# A minibinder interface with a Caulobacteraceae nuclease-like protein

The starting design was an 81-residue helical minibinder, set against a Phage-Barnase-EndoU-ColicinE5/D-RelE like nuclease 3 domain-containing protein from Caulobacteraceae.

Target sequence, possibly a single domain: MAKYRPLACGPVAVAKVNEAWGLNLPPGNAYFSASAQEHAEDRHPVEFATCVANIDRILQFPEWVERSPNQRDGFALIRRVNLGKDILLVALKIKPDEQGRYIISSTYKVTPHDIETRVSKGYAKPV

Starting design: SLSEEDKKRLTTVVLAVSMVPNEEVAKEKLEKYLGAETEEGKRLAEIGYKIYKDVHRKAKKEGLSSLADYRRLIKEYLAKN

Computed backbone of the complex, before any changes:
Amino acid sequence: MAKYRPLACGPVAVAKVNEAWGLNLPPGNAYFSASAQEHAEDRHPVEFATCVANIDRILQFPEWVERSPNQRDGFALIRRVNLGKDILLVALKIKPDEQGRYIISSTYKVTPHDIETRVSKGYAKPV
Amino acid sequence: SLSEEDKKRLTTVVLAVSMVPNEEVAKEKLEKYLGAETEEGKRLAEIGYKIYKDVHRKAKKEGLSSLADYRRLIKEYLAKN
């Protein structure tokens, strides 16, 4: 049936998001549905394996937090992995589901320039 | 034997493929991600498939399904083999 089973990805560093953006998000775990995994793989086939293998580290120990004015229903957590060789982003919906889980919508690699641009625009903050 | 680079690469790929419940699909993805068009890639894909099957057998027996559990099982396999 589905190519992937859903993945429980562990706790989200919401305290860092709250501090950065003046929010009051409750504690919760991230959930990566089968369809979201397929979407991320289809859109980002080169880095998908790396993203999944590091997703819990990105969620728990982000180096940047993002809240874009163009996507107010979500936020993102960003971290360097592989000794700084890769910068990975995990996008989540900001409203938890009925079970209190943060739904992962996508994950992919970004460049140092992408981060610099997002910070200069005020869409992302170092934490 | 496996280099530390090969172990890291296997850990990354097998972990990502661990969420694929169908063994035939998992084998195809392992071959694709590890580069089975070369003899070295074929060897790594064969090892990756052995790890995948061992991890799934143990996870089923112990009722485990989290990313952290799969990562631990993969690392245990690589430490013993």

All structures and binding outcomes here were computed rather than measured.

Helix 1 of the binder rested on target Ala49, Val52 and Ala53, and the following loop ran alongside target Tyr4, Arg5 and Leu7. Helix 2 reached target Glu41, and helix 4 met target Asp56. Each candidate was made by editing the incumbent, the best binder so far.

## Helix 4 and the loop after helix 1

In Tyr70Gln/Arg71Glu, the replaced tyrosine had grazed target Arg5, while the arginine had formed a salt bridge with target Asp56 and a hydrogen bond to the target Ala53 backbone, close to target Arg57. When binding was examined, the prediction was a large loss relative to the incumbent. No reliable pose emerged. Glutamate may have been repelled by target Asp56, but the two edits were not separated.

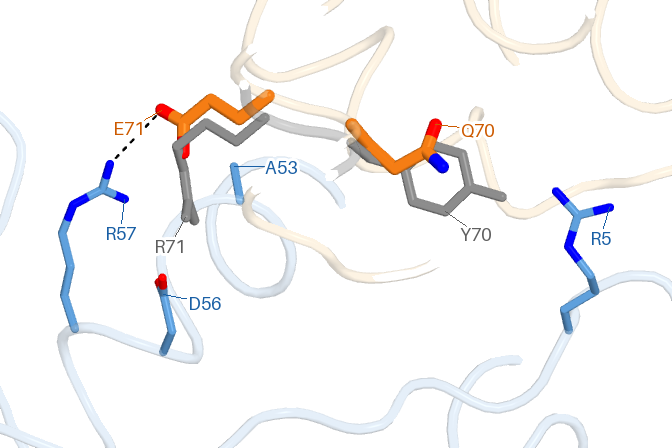
Tyr70Gln/Arg71Glu with target Arg5, Ala53, Asp56 and Arg57; old side chains are gray, new ones orange and target residues blue. Only one of the repeated predictions is pictured each time, with dashes for its possible hydrogen bonds; the text goes by what most predictions agree on, which may be fewer bonds.

Met19Gln/Leu67Gly removed a loop methionine, which touched target Leu7 and shared a backbone hydrogen bond with target Arg5, and a helix 4 leucine lying against target Asp56. The predicted effect was much weaker binding. The complex could not be modelled with confidence, perhaps because both edits took away nonpolar surface.

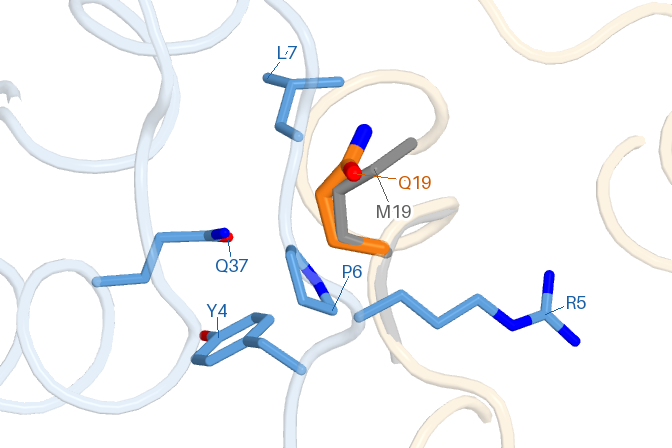
Met19Gln with target Tyr4, Arg5 and Leu7.

Tyr33Gln/Arg71Glu combined the earlier charge reversal with removal of a helix 2 tyrosine hydrogen-bonded to target Glu41. Predicted affinity roughly matched the incumbent's. Gln33 only brushed target Ala49, and Glu71 sat near the like-charged target Asp56. New contacts from binder Met19 to target Phe48 and Val52 may have compensated. The edits were not kept.

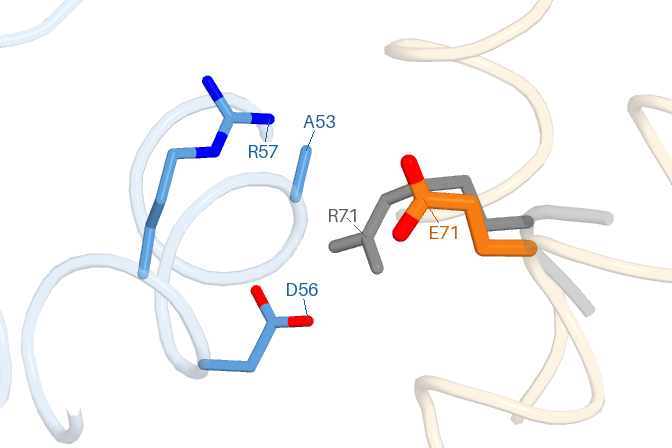
Arg71Glu with target Ala53, Asp56 and Arg57.

Leu67Met changed only the leucine beside target Asp56. The computed result was a loss of binding relative to the incumbent. Methionine reached target Val52 and Ala53 as well as Asp56, so the contacts did not explain the decline.

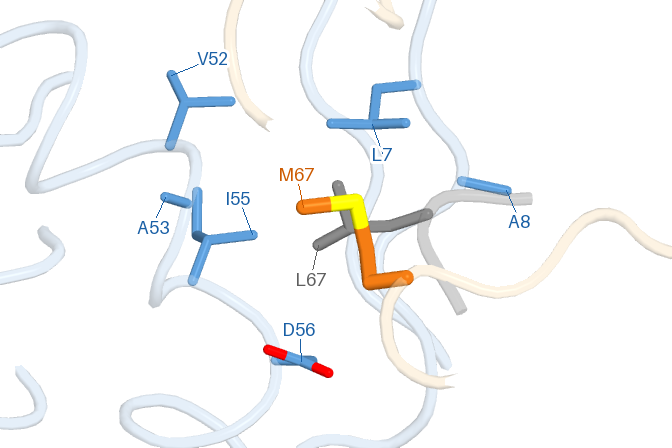
Leu67Met with target Val52, Ala53 and Asp56.

## Around target Tyr4 and Ala53

Val20Glu put an acid in place of a loop valine resting on target Tyr4. Binding was expected to become much weaker. No dependable pose was found; a charge probably suited the aromatic ring less well than a small hydrocarbon side chain.

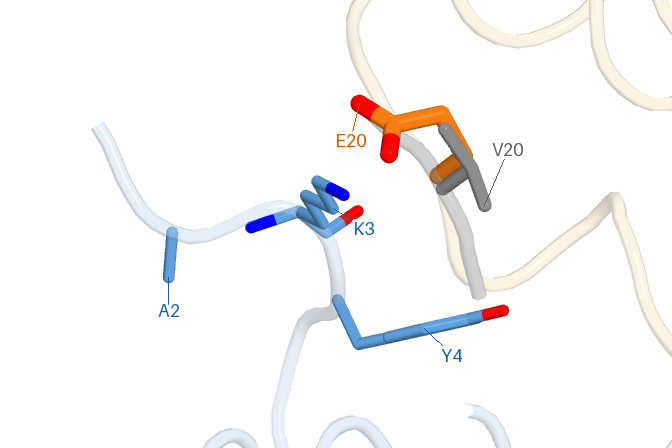
Val20Glu, laid onto the incumbent's pose, with target Ala2, Lys3 and Tyr4.

Lys29Asn shortened a helix 2 lysine that lay on target Tyr4, paired with target Glu41 and approached target Lys3. Modelled affinity decreased. Asparagine scarcely reached any of the three, suggesting that length and positive charge had outweighed any repulsion from target Lys3.

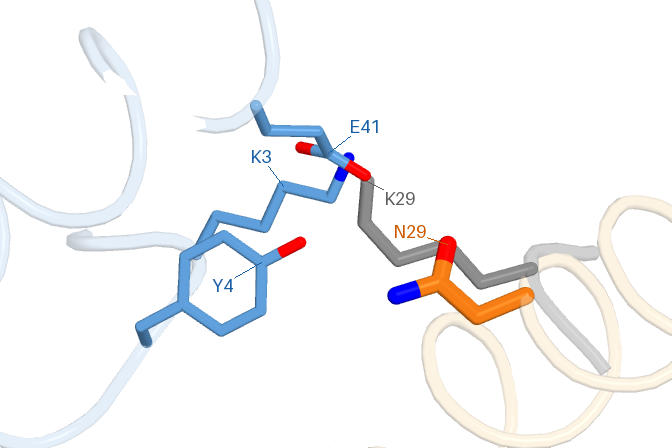
Lys29Asn with target Lys3, Tyr4 and Glu41.

Arg71Ser removed the arginine linking helix 4 to target Ala53 and Asp56. The prediction for binding was a loss against the incumbent. Serine made no lasting contact and was presumably too short to span the gap.

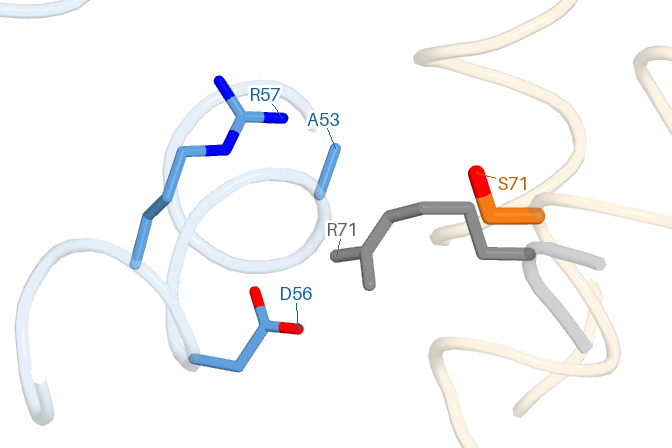
Arg71Ser with target Ala53, Asp56 and Arg57.

Val20Trp/Tyr33Arg replaced the valine on target Tyr4 and the tyrosine bonded to target Glu41. The expected effect was far weaker binding. The binder could not be placed reliably. Tryptophan may have crowded the loop, although either edit could have been responsible.

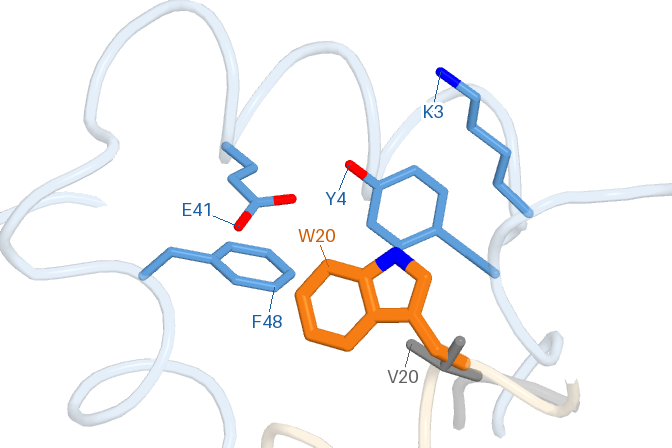
Val20Trp with target Lys3, Tyr4, Glu41 and Phe48.

Leu15His/Leu67Glu exchanged the leucines of helices 1 and 4 that touched target Ala53 and Asp56, respectively. Predicted affinity fell sharply. No convincing pose resulted, plausibly because nonpolar contacts became polar and an acid was brought toward target Asp56.

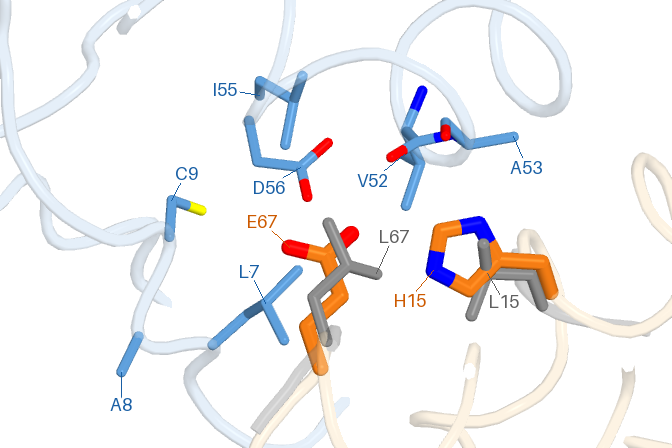
Leu15His/Leu67Glu, laid onto the incumbent's pose, with target Leu7, Ala53 and Asp56.

Arg71Lys kept a positive charge at the position bonded to target Ala53 and Asp56. The computed result was a large gain in binding, and this candidate became the incumbent. Lysine preserved both bonds. Binder Leu67 gained a backbone hydrogen bond with target Ala8, binder Tyr70 settled on target Leu7, and binder Lys29 hydrogen-bonded to target Tyr4. Binder Lys75 no longer lay near the like-charged target Arg57. The smaller cationic group may have let helix 4 seat better.

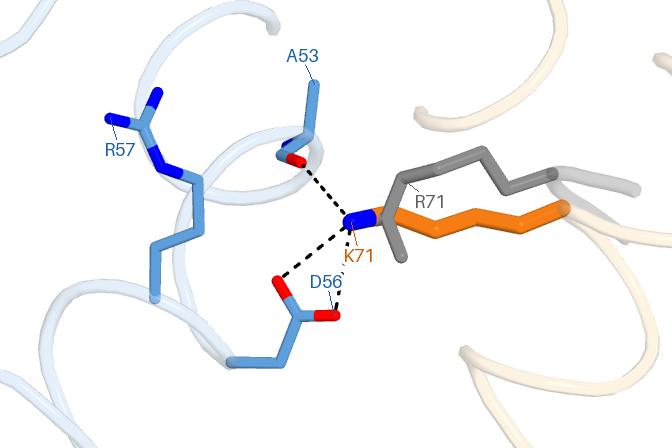
Arg71Lys with target Ala53, Asp56 and Arg57.

## Along the target's N-terminal segment

Pro21Lys/Leu30Asn changed a loop proline lying on target Tyr4 and Arg5, and a helix 2 leucine with no persistent target contact. Binding was predicted to be neither stronger nor weaker, and the pair was not retained. Lys21 kept the proline's contacts and added a backbone hydrogen bond with target Lys3, probably through the amide hydrogen that proline lacks. Asparagine, a poor helix former, may have offset any benefit.

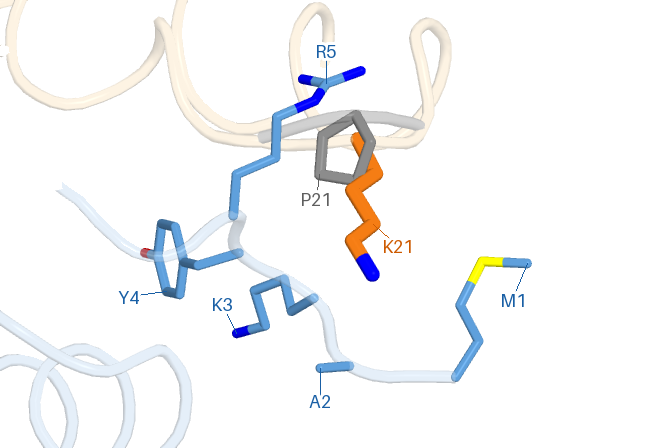
Pro21Lys with target Lys3, Tyr4 and Arg5.

Met19Pro/Pro21Lys paired the same lysine edit with replacement of the methionine, which now touched target Tyr4 and Leu7 and bonded to the target Arg5 backbone. Modelled affinity increased greatly, and both edits were carried forward. Pro19 retained those interactions and also lay against target Arg5, while Lys21 both touched target Lys3 and bonded to its backbone. Proline may have stiffened the loop in a shape suited to backbone pairing, but it was never tested alone.

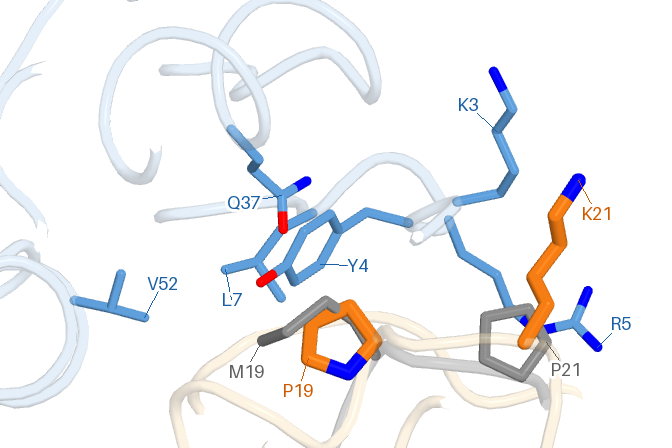
Met19Pro/Pro21Lys with target Lys3, Tyr4, Arg5 and Leu7.

Lys21Met/Tyr33Met replaced the lysine along target Lys3 to Arg5 and the tyrosine bonded to target Glu41. The binding prediction was a large loss relative to the incumbent. Met21 kept the backbone bond, whereas Met33 touched target Ala49 instead of Glu41. Binder Ala16 and Lys29 lost their packing against target Val52 and Tyr4, respectively, suggesting a wider loosening that could not be assigned to either edit.

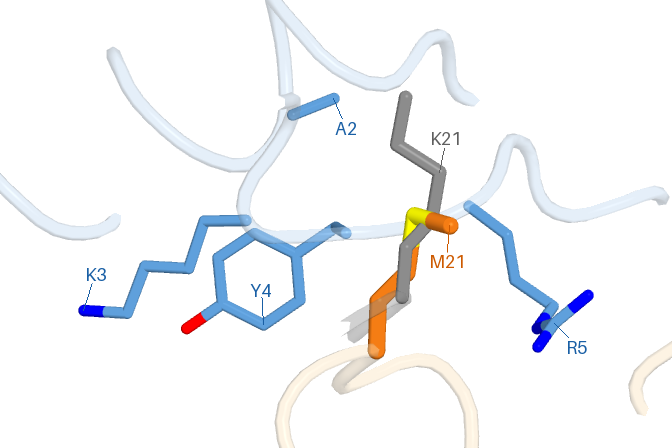
Lys21Met with target Ala2, Lys3, Tyr4 and Arg5.

## Helix 1 and its adjoining loop

Leu15Met altered the leucine resting on target Ala53. The predicted effect on binding was negligible, and the incumbent stood. Methionine covered the same alanine and apparently served as a similar nonpolar partner, although binder Lys71 lost its hydrogen bond there.

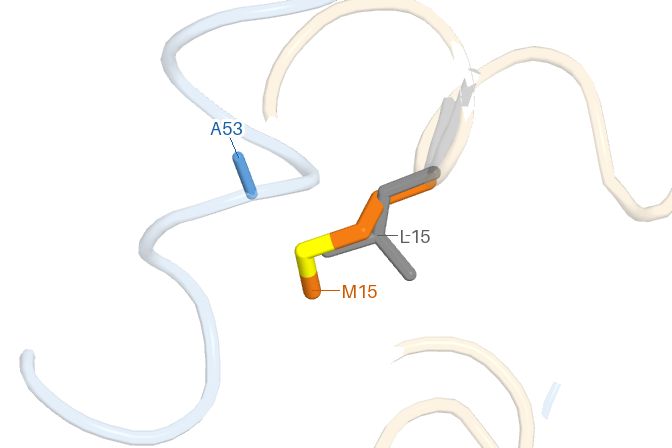
Leu15Met with target Ala53.

Val20Ile slightly enlarged the valine on target Tyr4. Computed affinity was about level with the incumbent's, so valine stayed. Isoleucine maintained the ring contact, consistent with a site suited to modest, branched hydrophobic residues.

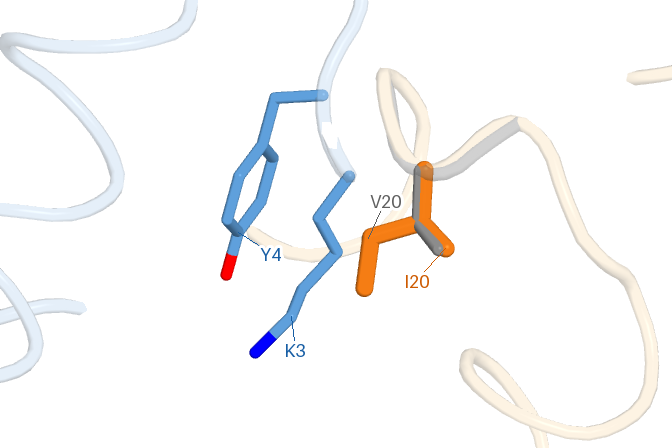
Val20Ile with target Lys3 and Tyr4.

Ala16Leu/Tyr33Gly enlarged an alanine tucked against target Ala49 and Val52 and removed the side chain bonded to target Glu41. The predicted result was a large loss of binding. No trustworthy pose was obtained. Leucine may have been too bulky, or glycine may have left a gap and destabilized helix 2.

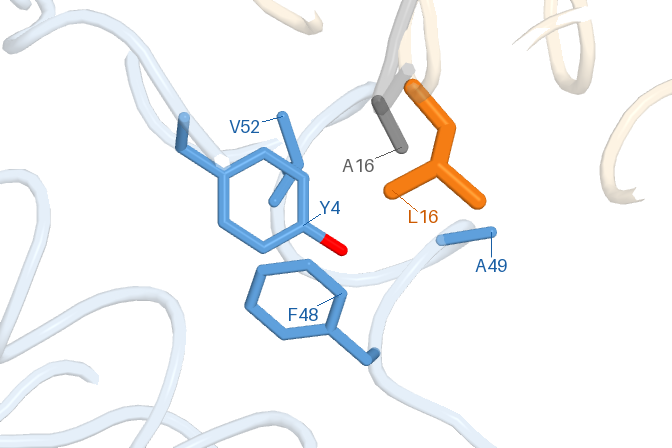
Ala16Leu with target Tyr4, Phe48, Ala49 and Val52.

Lys21Arg substituted another cation for the lysine along target Lys3, Tyr4 and Arg5. Binding was expected to stay much the same, and lysine was kept. Arginine preserved the backbone bond, touched target Met1 and Arg5, and bonded to the target Ala2 backbone. Repulsion from target Arg5 may have cancelled any advantage.

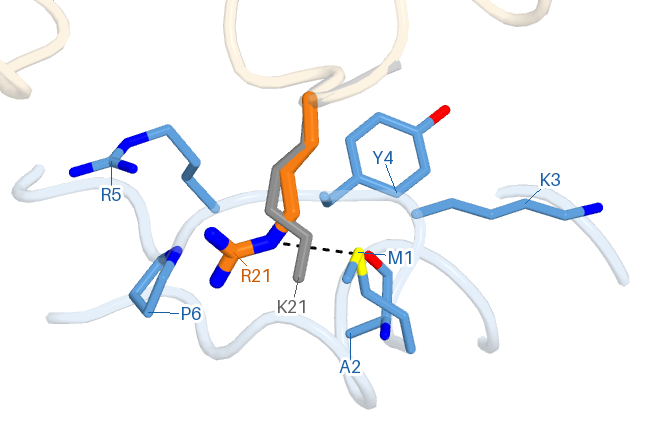
Lys21Arg with target Met1, Ala2, Lys3 and Arg5.

## Helices 3 and 4 and the interface rim

His56Gln/Lys71Arg changed a helix 3 histidine that skimmed target Arg5 and the lysine bonded to target Ala53 and Asp56. Predicted affinity approximately matched that of the incumbent, which remained. Gln56 hydrogen-bonded to target Arg5, and Arg71 kept both of the lysine's bonds. Either glutamine offset a cost of arginine, or lysine mattered less with the remodelled loop.

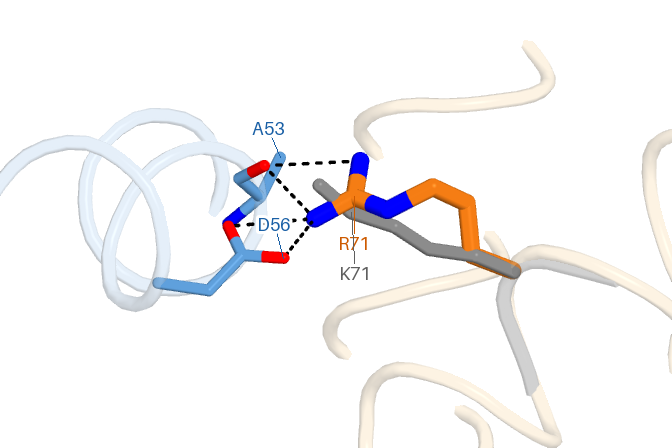
Lys71Arg with target Ala53 and Asp56.

Lys8Leu/Ser66Ile replaced a helix 1 lysine in marginal contact with target Asn82 and a loop serine on target Ala8. The computed binding result was parity, and neither edit was adopted. Leu8 made no sustained contact, and Ile66 only grazed target Leu7 and Ala8. Binder Leu64 came to rest on target Pro6, Leu7 and Ala8, possibly compensating.

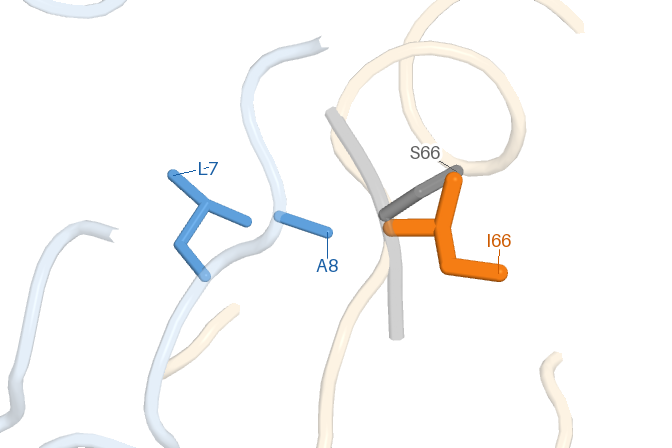
Ser66Ile with target Leu7 and Ala8.

## The interface as a whole

The best design carried Met19Pro/Pro21Lys/Arg71Lys. It was predicted to bind far better than the starting design, with a confidently modelled interface.

Final sequence: SLSEEDKKRLTTVVLAVSPVKNEEVAKEKLEKYLGAETEEGKRLAEIGYKIYKDVHRKAKKEGLSSLADYKRLIKEYLAKN

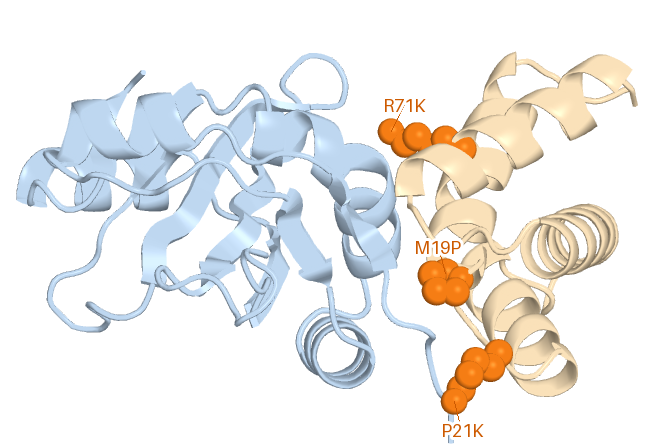
The final complex, with the target pale blue, the binder pale orange and the Met19Pro/Pro21Lys/Arg71Lys side chains as orange spheres.

The predictions favored a binder loop that paired its backbone with target Lys3 and Arg5, with proline at position 19, valine or isoleucine at 20 against target Tyr4, and lysine or arginine at 21. Over target Ala49, Val52 and Ala53, the favored designs kept binder Thr12, a small Ala16, and leucine or methionine at 15. Binder Lys29 and Tyr33 supplied a cation and a hydrogen-bond donor to target Glu41. On helix 4, the predictions favored Leu67 against target Leu7 and Asp56, and a long cation at 71, with lysine ahead of arginine in the only isolated comparison.

They disfavored an acid at binder position 20, short polar residues at 29 or 71, and methionine at 67. Added bulk at 16 or 20, polar residues at 15, 19, 67 or 70, and most replacements of binder Tyr33 also accompanied large predicted losses, but only in paired edits, so their individual costs remained uncertain.